# Point mutations in a minibinder against a GIY-YIG nuclease family protein

Target, a GIY-YIG nuclease family protein: MAKEYFVISVNHTTRHNRYIILWAENDAGYCGRIEAAGRYAEDRILSHLRYYNSGCDTVAVPCEVLERFAEPVEKKFFDTEGGKWVINCRKNWLEILKHTICKPQHKPEPEYKGSRRKQEA

Starting binder, a helical chain of 92 residues: MSRFDRLFRRLIELEREYIANGNSAEDARAIIAIRREIYRAKLESADLREYRRAYRRYYREYLRLVKEAPEIERLTYKFLDSAGEIDRERRR

Modelled complex:
Amino acid sequence: MAKEYFVISVNHTTRHNRYIILWAENDAGYCGRIEAAGRYAEDRILSHLRYYNSGCDTVAVPCEVLERFAEPVEKKFFDTEGGKWVINCRKNWLEILKHTICKPQHKPEPEYKGSRRKQEA
Amino acid sequence: MSRFDRLFRRLIELEREYIANGNSAEDARAIIAIRREIYRAKLESADLREYRRAYRRYYREYLRLVKEAPEIERLTYKFLDSAGEIDRERRR
Repeated sequence: MAKEYFVISVNHTTRHNRYIILWAENDAGYCGRIEAAGRYAEDRILSHLRYYNSGCDTVAVPCEVLERFAEPVEKKFFDTEGGKWVINCRKNWLEILKHTICKPQHKPEPEYKGSRRKQEA
Repeated sequence: MSRFDRLFRRLIELEREYIANGNSAEDARAIIAIRREIYRAKLESADLREYRRAYRRYYREYLRLVKEAPEIERLTYKFLDSAGEIDRERRR
């Protein structure tokens, strides 16, 4: 079975976001629900690693990694009810970064509630 | 005052008006428009230190605003359609 990946938007997920932002299919846009996210073939990811796994903008992780800790969307949060999302928190980011398809070109510096950057210290 | 300081101050003003006016569609569109401006400015910047400093100050106020009006949080997600549009435009 071919392994599939979600592409995570590192750059669009900020500390004010409740959930981690994912890419829709075919580079078409961004979304929060797992059900709306694109499932990218491994060959596609590997052929364009600097784009799909840059570290500064994106990381690619196996779909099963995110699905393992996806949670039901809070009622009435989106216009569409239902689905699951991945909470934007330190615990989830640490797990995600252990399972990127390979070492990203640039070190990811994800932002979540409580995260810090050098210049903020 | 940096460009980002001015832009984030305007965002705060618009979010306060959105709350005061009962979450009008017109105010929501204005908020999305300023978030687009901020994102484009970020993309044009060679150095993100001023952005990060301004965002840090905004984030503290944002936390207070969301407690008062959770709808502010949902607007950050509606902005993602605009972010996608801008990113696709750049890839052309």

The target site consists almost entirely of loops, including the stretches from Asn11 to Trp23 and from Asp27 to Tyr30, and the region around Phe77. The binder meets it with helices 2, 3 and 4. All structures and outcomes here are computed, and none has been checked by experiment. Each design is compared with the baseline, the best design up to that point.

## Glu73 to Phe

Binder Glu73, in helix 4, forms a salt bridge with target Arg18 and rests against target Phe77. With Phe in its place, the design is a much poorer predicted binder. No reliable binding mode emerges, which suggests that an aromatic ring cannot substitute for the charge pair.

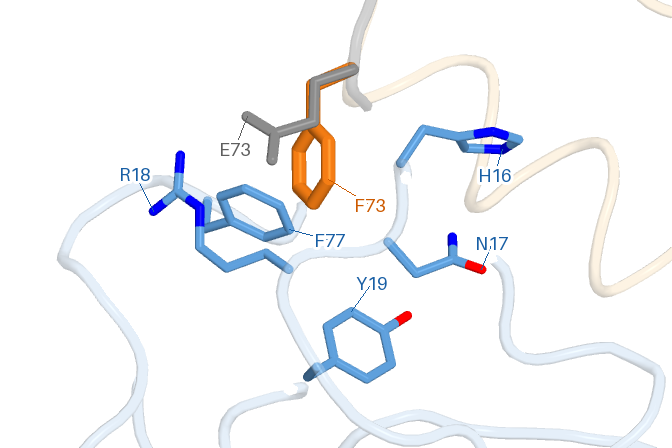
Glu73 to Phe, overlaid on the baseline pose near target Arg18 and Phe77, with the old side chain gray, the new one orange and target residues blue. Dashes in these pictures mark polar contacts in a single prediction; the description keeps to bonds found in a majority of the models.

## Glu73 to Ile

Ile offers a branched hydrocarbon in place of the same acidic partner of target Arg18. Predicted binding is greatly reduced, and the binder's placement is uncertain. The missing negative charge is again the likely cause.

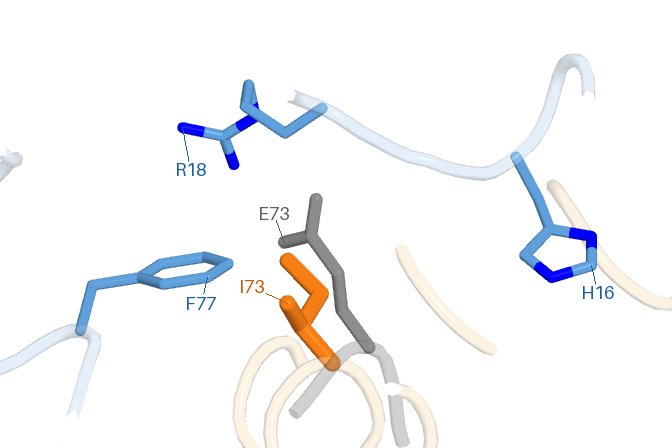
Glu73 to Ile, overlaid on the baseline pose near target His16, Arg18 and Phe77.

## Tyr39 to Phe

Binder Tyr39, in helix 2, lies against target His12 and hydrogen-bonds to it. The Phe design ranks far lower and has no dependable pose. Since only the hydroxyl is removed, its hydrogen bonding appears important.

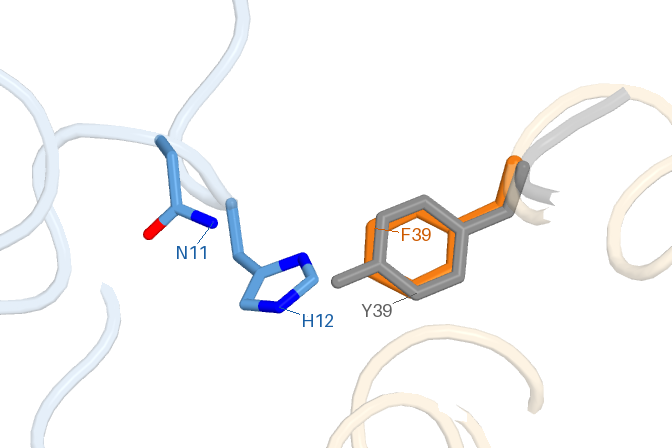
Tyr39 to Phe, overlaid on the baseline pose near target Asn11 and His12.

## Gly84 to Ile

Binder Gly84, in helix 4, only grazes target Tyr30. With Ile here, predicted binding is improved, and this design becomes the baseline.

The new side chain lies across target Ala28, Gly29 and Tyr30. It probably fills space that glycine leaves empty, and may also steady the helix. Elsewhere, binder Tyr39 gains a hydrogen bond to target Asn11, binder Leu80 reaches target His12, and binder Arg90 pairs with target Asp57. Binder Tyr77 loses contact with target Asn17, Ile21 and the Arg18 backbone.

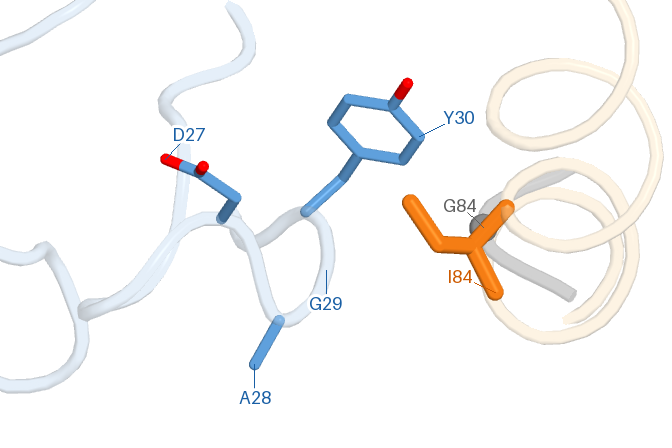
Gly84 to Ile, with target Asp27, Ala28, Gly29 and Tyr30.

## Tyr62 to His

Binder Tyr62, in helix 3, sits against target His16. The His design is predicted to bind much worse, with no well-defined complex. A smaller, more polar ring may cover His16 less effectively.

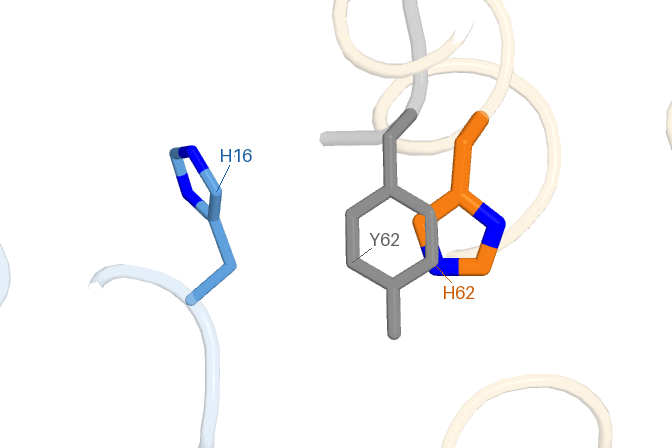
Tyr62 to His, with target His16.

## Ala83 to Asp

Binder Ala83, in helix 4, makes only glancing contact with target His12. Asp gives a far poorer predicted binder that cannot be placed reliably. A carboxylate here would probably shed water without gaining enough in return.

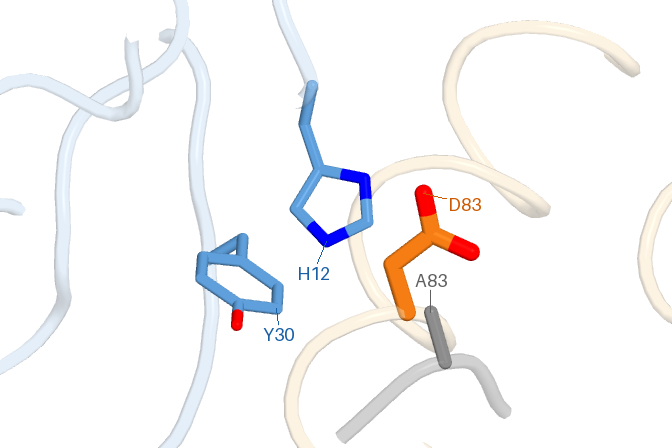
Ala83 to Asp, overlaid on the baseline pose near target His12 and Tyr30.

## Glu73 to Pro

Binder Glu73, still paired with target Arg18 and touching target Phe77, is changed to Pro. The design ranks far lower and yields no credible pose. Proline can distort a helix, but the lost salt bridge is the explanation it shares with Phe and Ile.

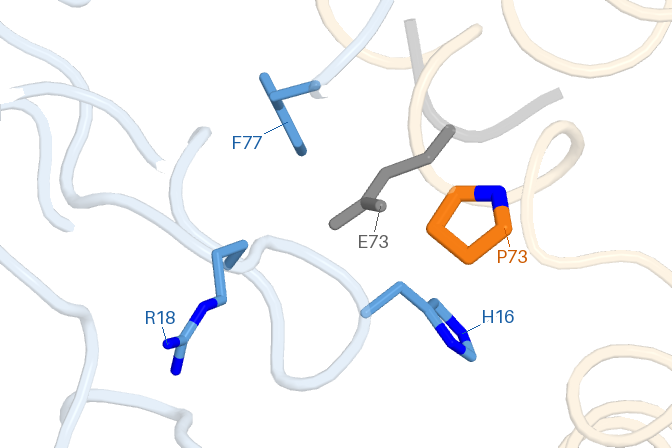
Glu73 to Pro, overlaid with target His16, Arg18 and Phe77.

## Arg90 to Gln

Binder Arg90, near the end of helix 4, forms a salt bridge with target Asp57. Gln leaves predicted binding sharply reduced. It makes no lasting contact, and the binder shifts, separating binder Arg74 from target Phe77 and binder Lys78 from target Asp79. The charge pair may therefore help position the whole helix.

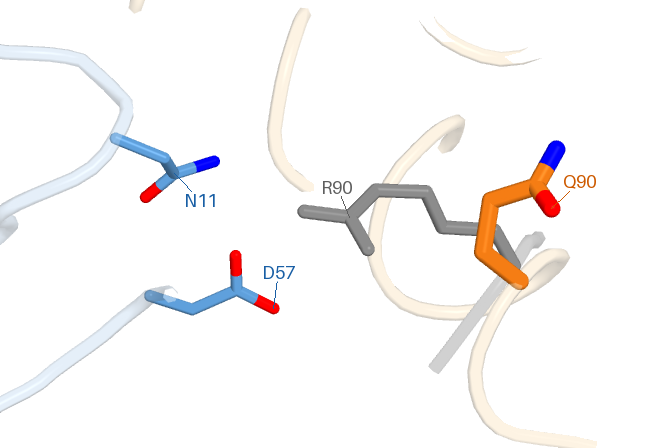
Arg90 to Gln, with target Asn11 and Asp57.

## Ala83 to Val

Val adds two methyl groups to binder Ala83, at the edge of target His12. The result is a better predicted binder, and the mutation joins Ile84 in the baseline. Val83 brushes both His12 and Tyr30 of the target. A snugger nonpolar fit is plausible, though such light contacts do not fully explain the gain.

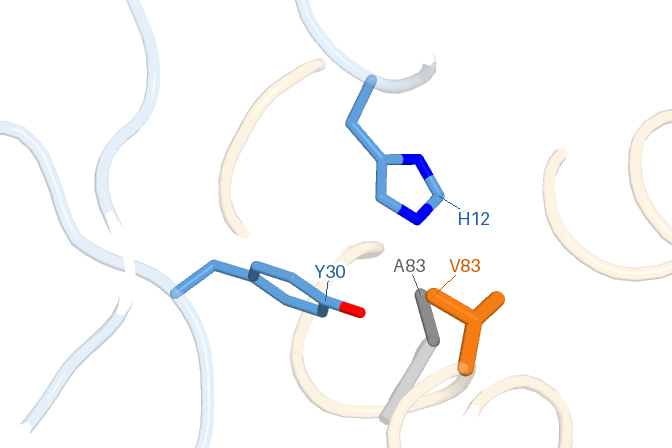
Ala83 to Val, with target His12 and Tyr30.

## Val83 to Leu

Binder Val83, in light contact with target His12 and Tyr30, is lengthened to Leu. This design is predicted to bind far worse.

Leu83 presses more fully on both rings, and binder Ile84 and Arg91 gain contacts with target Ala28 and Tyr51, respectively. However, binder Tyr39 loses its hydrogen bond to target Asn11, binder Leu80 leaves target His12, and Arg91 leaves target Trp23. The larger side chain seems to crowd its neighbors out of position.

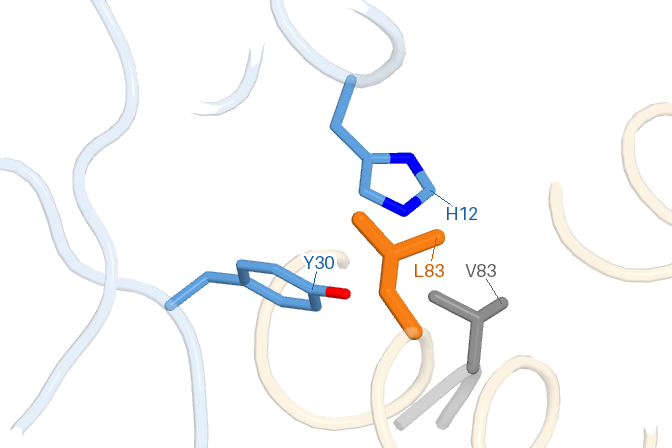
Val83 to Leu, with target His12 and Tyr30.

## Leu80 to Ile

Binder Leu80, in helix 4, nestles among target His12, Ile21 and Tyr30. Its isomer Ile ranks much lower. Ile80 touches the same residues and binder Ile84 reaches target Ala28, but the hydrogen bond from binder Tyr39 to target Asn11 disappears. Branching closer to the backbone may disturb the fit, although the contacts explain little of so large a drop.

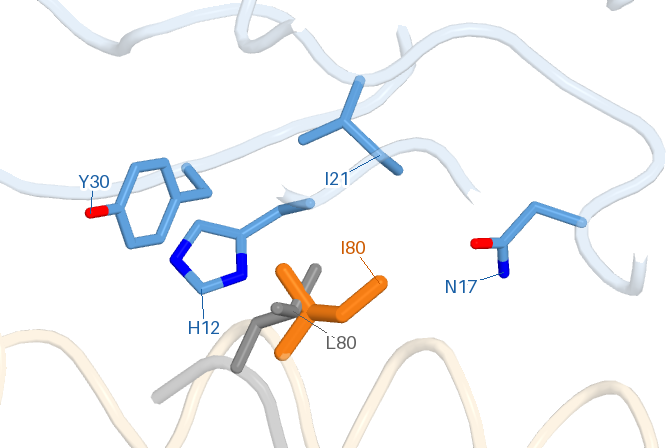
Leu80 to Ile, with target His12, Ile21 and Tyr30.

## Tyr39 to Glu

In the baseline, binder Tyr39 hydrogen-bonds to target Asn11 and lies against target His12. With Glu, predicted binding is greatly reduced and the pose is unresolved. Glu can accept hydrogen bonds, but presumably lacks the reach and flat surface needed here.

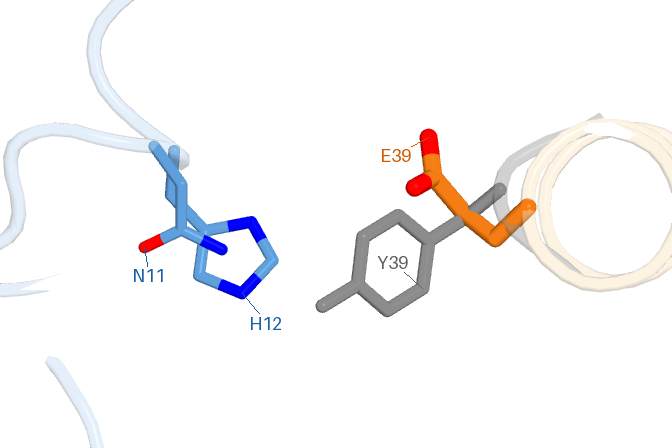
Tyr39 to Glu, overlaid on the baseline pose near target Asn11 and His12.

## Tyr39 to Arg

Arg puts a long, positive side chain where binder Tyr39 meets target Asn11 and His12. It makes a much poorer predicted binder, without a trustworthy pose. Taken with Phe and Glu, this suggests that the position needs both ring and hydroxyl.

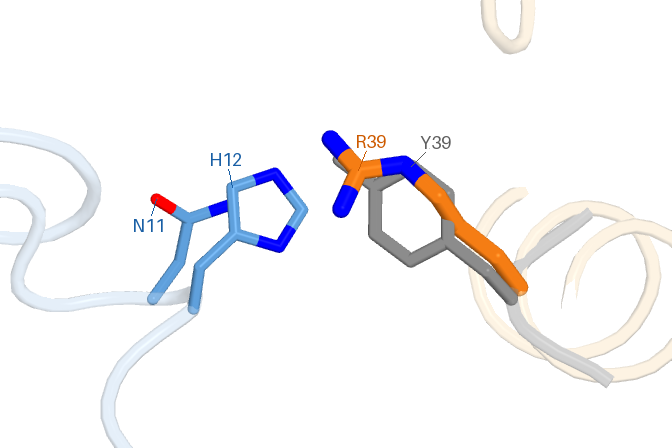
Tyr39 to Arg, overlaid on the baseline pose near target Asn11 and His12.

## Tyr55 to Pro

Binder Tyr55, in helix 3, covers target Arg15 and His16 and hydrogen-bonds to the latter. The Pro design ranks lower. Pro55 has no consistent target contact, and binder Thr76 loses target His16, while binder Arg88 gains a hydrogen bond to the target Ala28 backbone. Losing the tyrosine contacts probably accounts for the decline, perhaps along with helix strain.

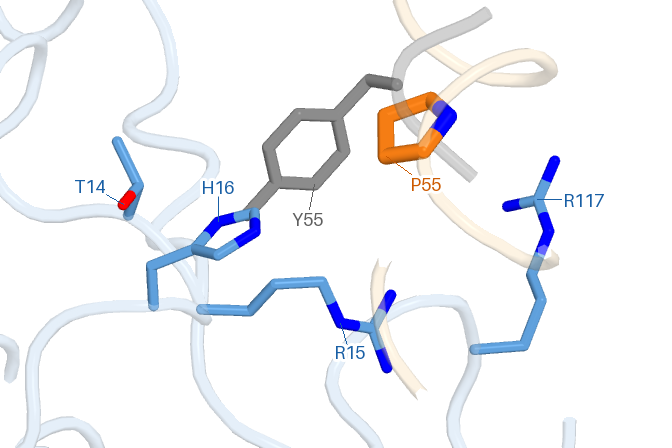
Tyr55 to Pro, with target Thr14, Arg15, His16 and Arg117.

## Arg91 to Lys

Binder Arg91, at the end of helix 4, lies against target Trp23 and Tyr51, hydrogen-bonds to target Tyr30 and pairs with target Asp57. Lys keeps the charge, and is predicted to bind much worse. It retains only the Tyr51 contact, and binder Tyr39 loses its bond to target Asn11. Arginine's flat guanidinium group can stack and donate several hydrogen bonds at once, which likely matters beyond charge alone.

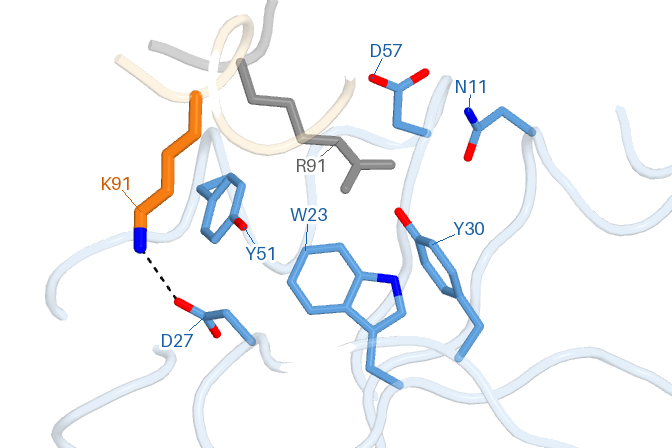
Arg91 to Lys, with target Trp23, Tyr30, Tyr51 and Asp57.

## Ile84 to Pro

Binder Ile84, resting on target Gly29 and Tyr30, is changed to Pro. The design ranks far lower, with no convincing placement. Proline probably both sacrifices that contact surface and kinks helix 4.

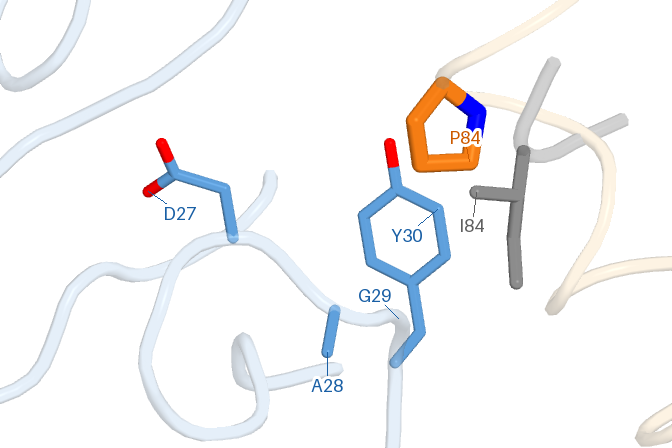
Ile84 to Pro, with target Asp27, Ala28, Gly29 and Tyr30.

## The final design

The best design carries Gly84 to Ile and Ala83 to Val. It is a far better predicted binder than the starting sequence, and its interface is modelled with confidence.

Final binder: MSRFDRLFRRLIELEREYIANGNSAEDARAIIAIRREIYRAKLESADLREYRRAYRRYYREYLRLVKEAPEIERLTYKFLDSVIEIDRERRR

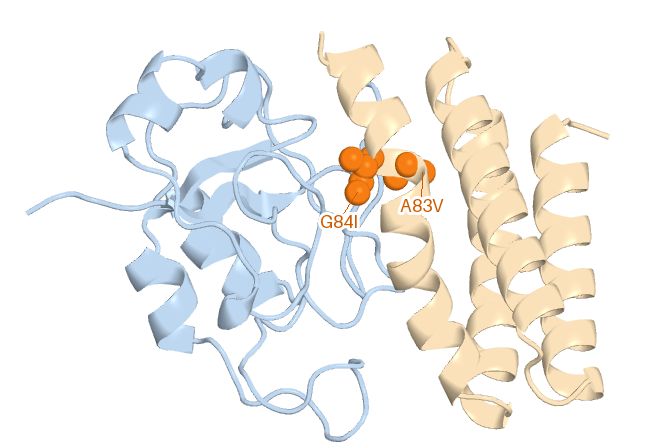
The final complex, with the target pale blue, the binder pale orange and the side chains that differ from the start as orange spheres.

## What the predictions favor

The predictions favor a closely fitted nonpolar patch on binder helix 4: Leu80 among target His12, Ile21 and Tyr30, Val83 beside His12 and Tyr30, and Ile84 over Gly29 and Tyr30. Shape matters here, since Ile at 80 and Leu or Asp at 83 are strongly disfavored.

Charged residues flank this patch. The binder does best with Glu73 opposite target Arg18, and with Arg90 and Arg91 opposite target Asp57. Neutral replacements at 73 and 90 fare badly, as does Lys at 91.

Binder tyrosines cover the target's histidine-bearing loop, with Tyr39 at Asn11 and His12, and Tyr55 and Tyr62 at His16. Binder Tyr59 and Tyr77 also contact this loop in the final model, but are untested. The predictions favor keeping these rings, preserving the Tyr39 hydroxyl and avoiding proline in the contacting helices.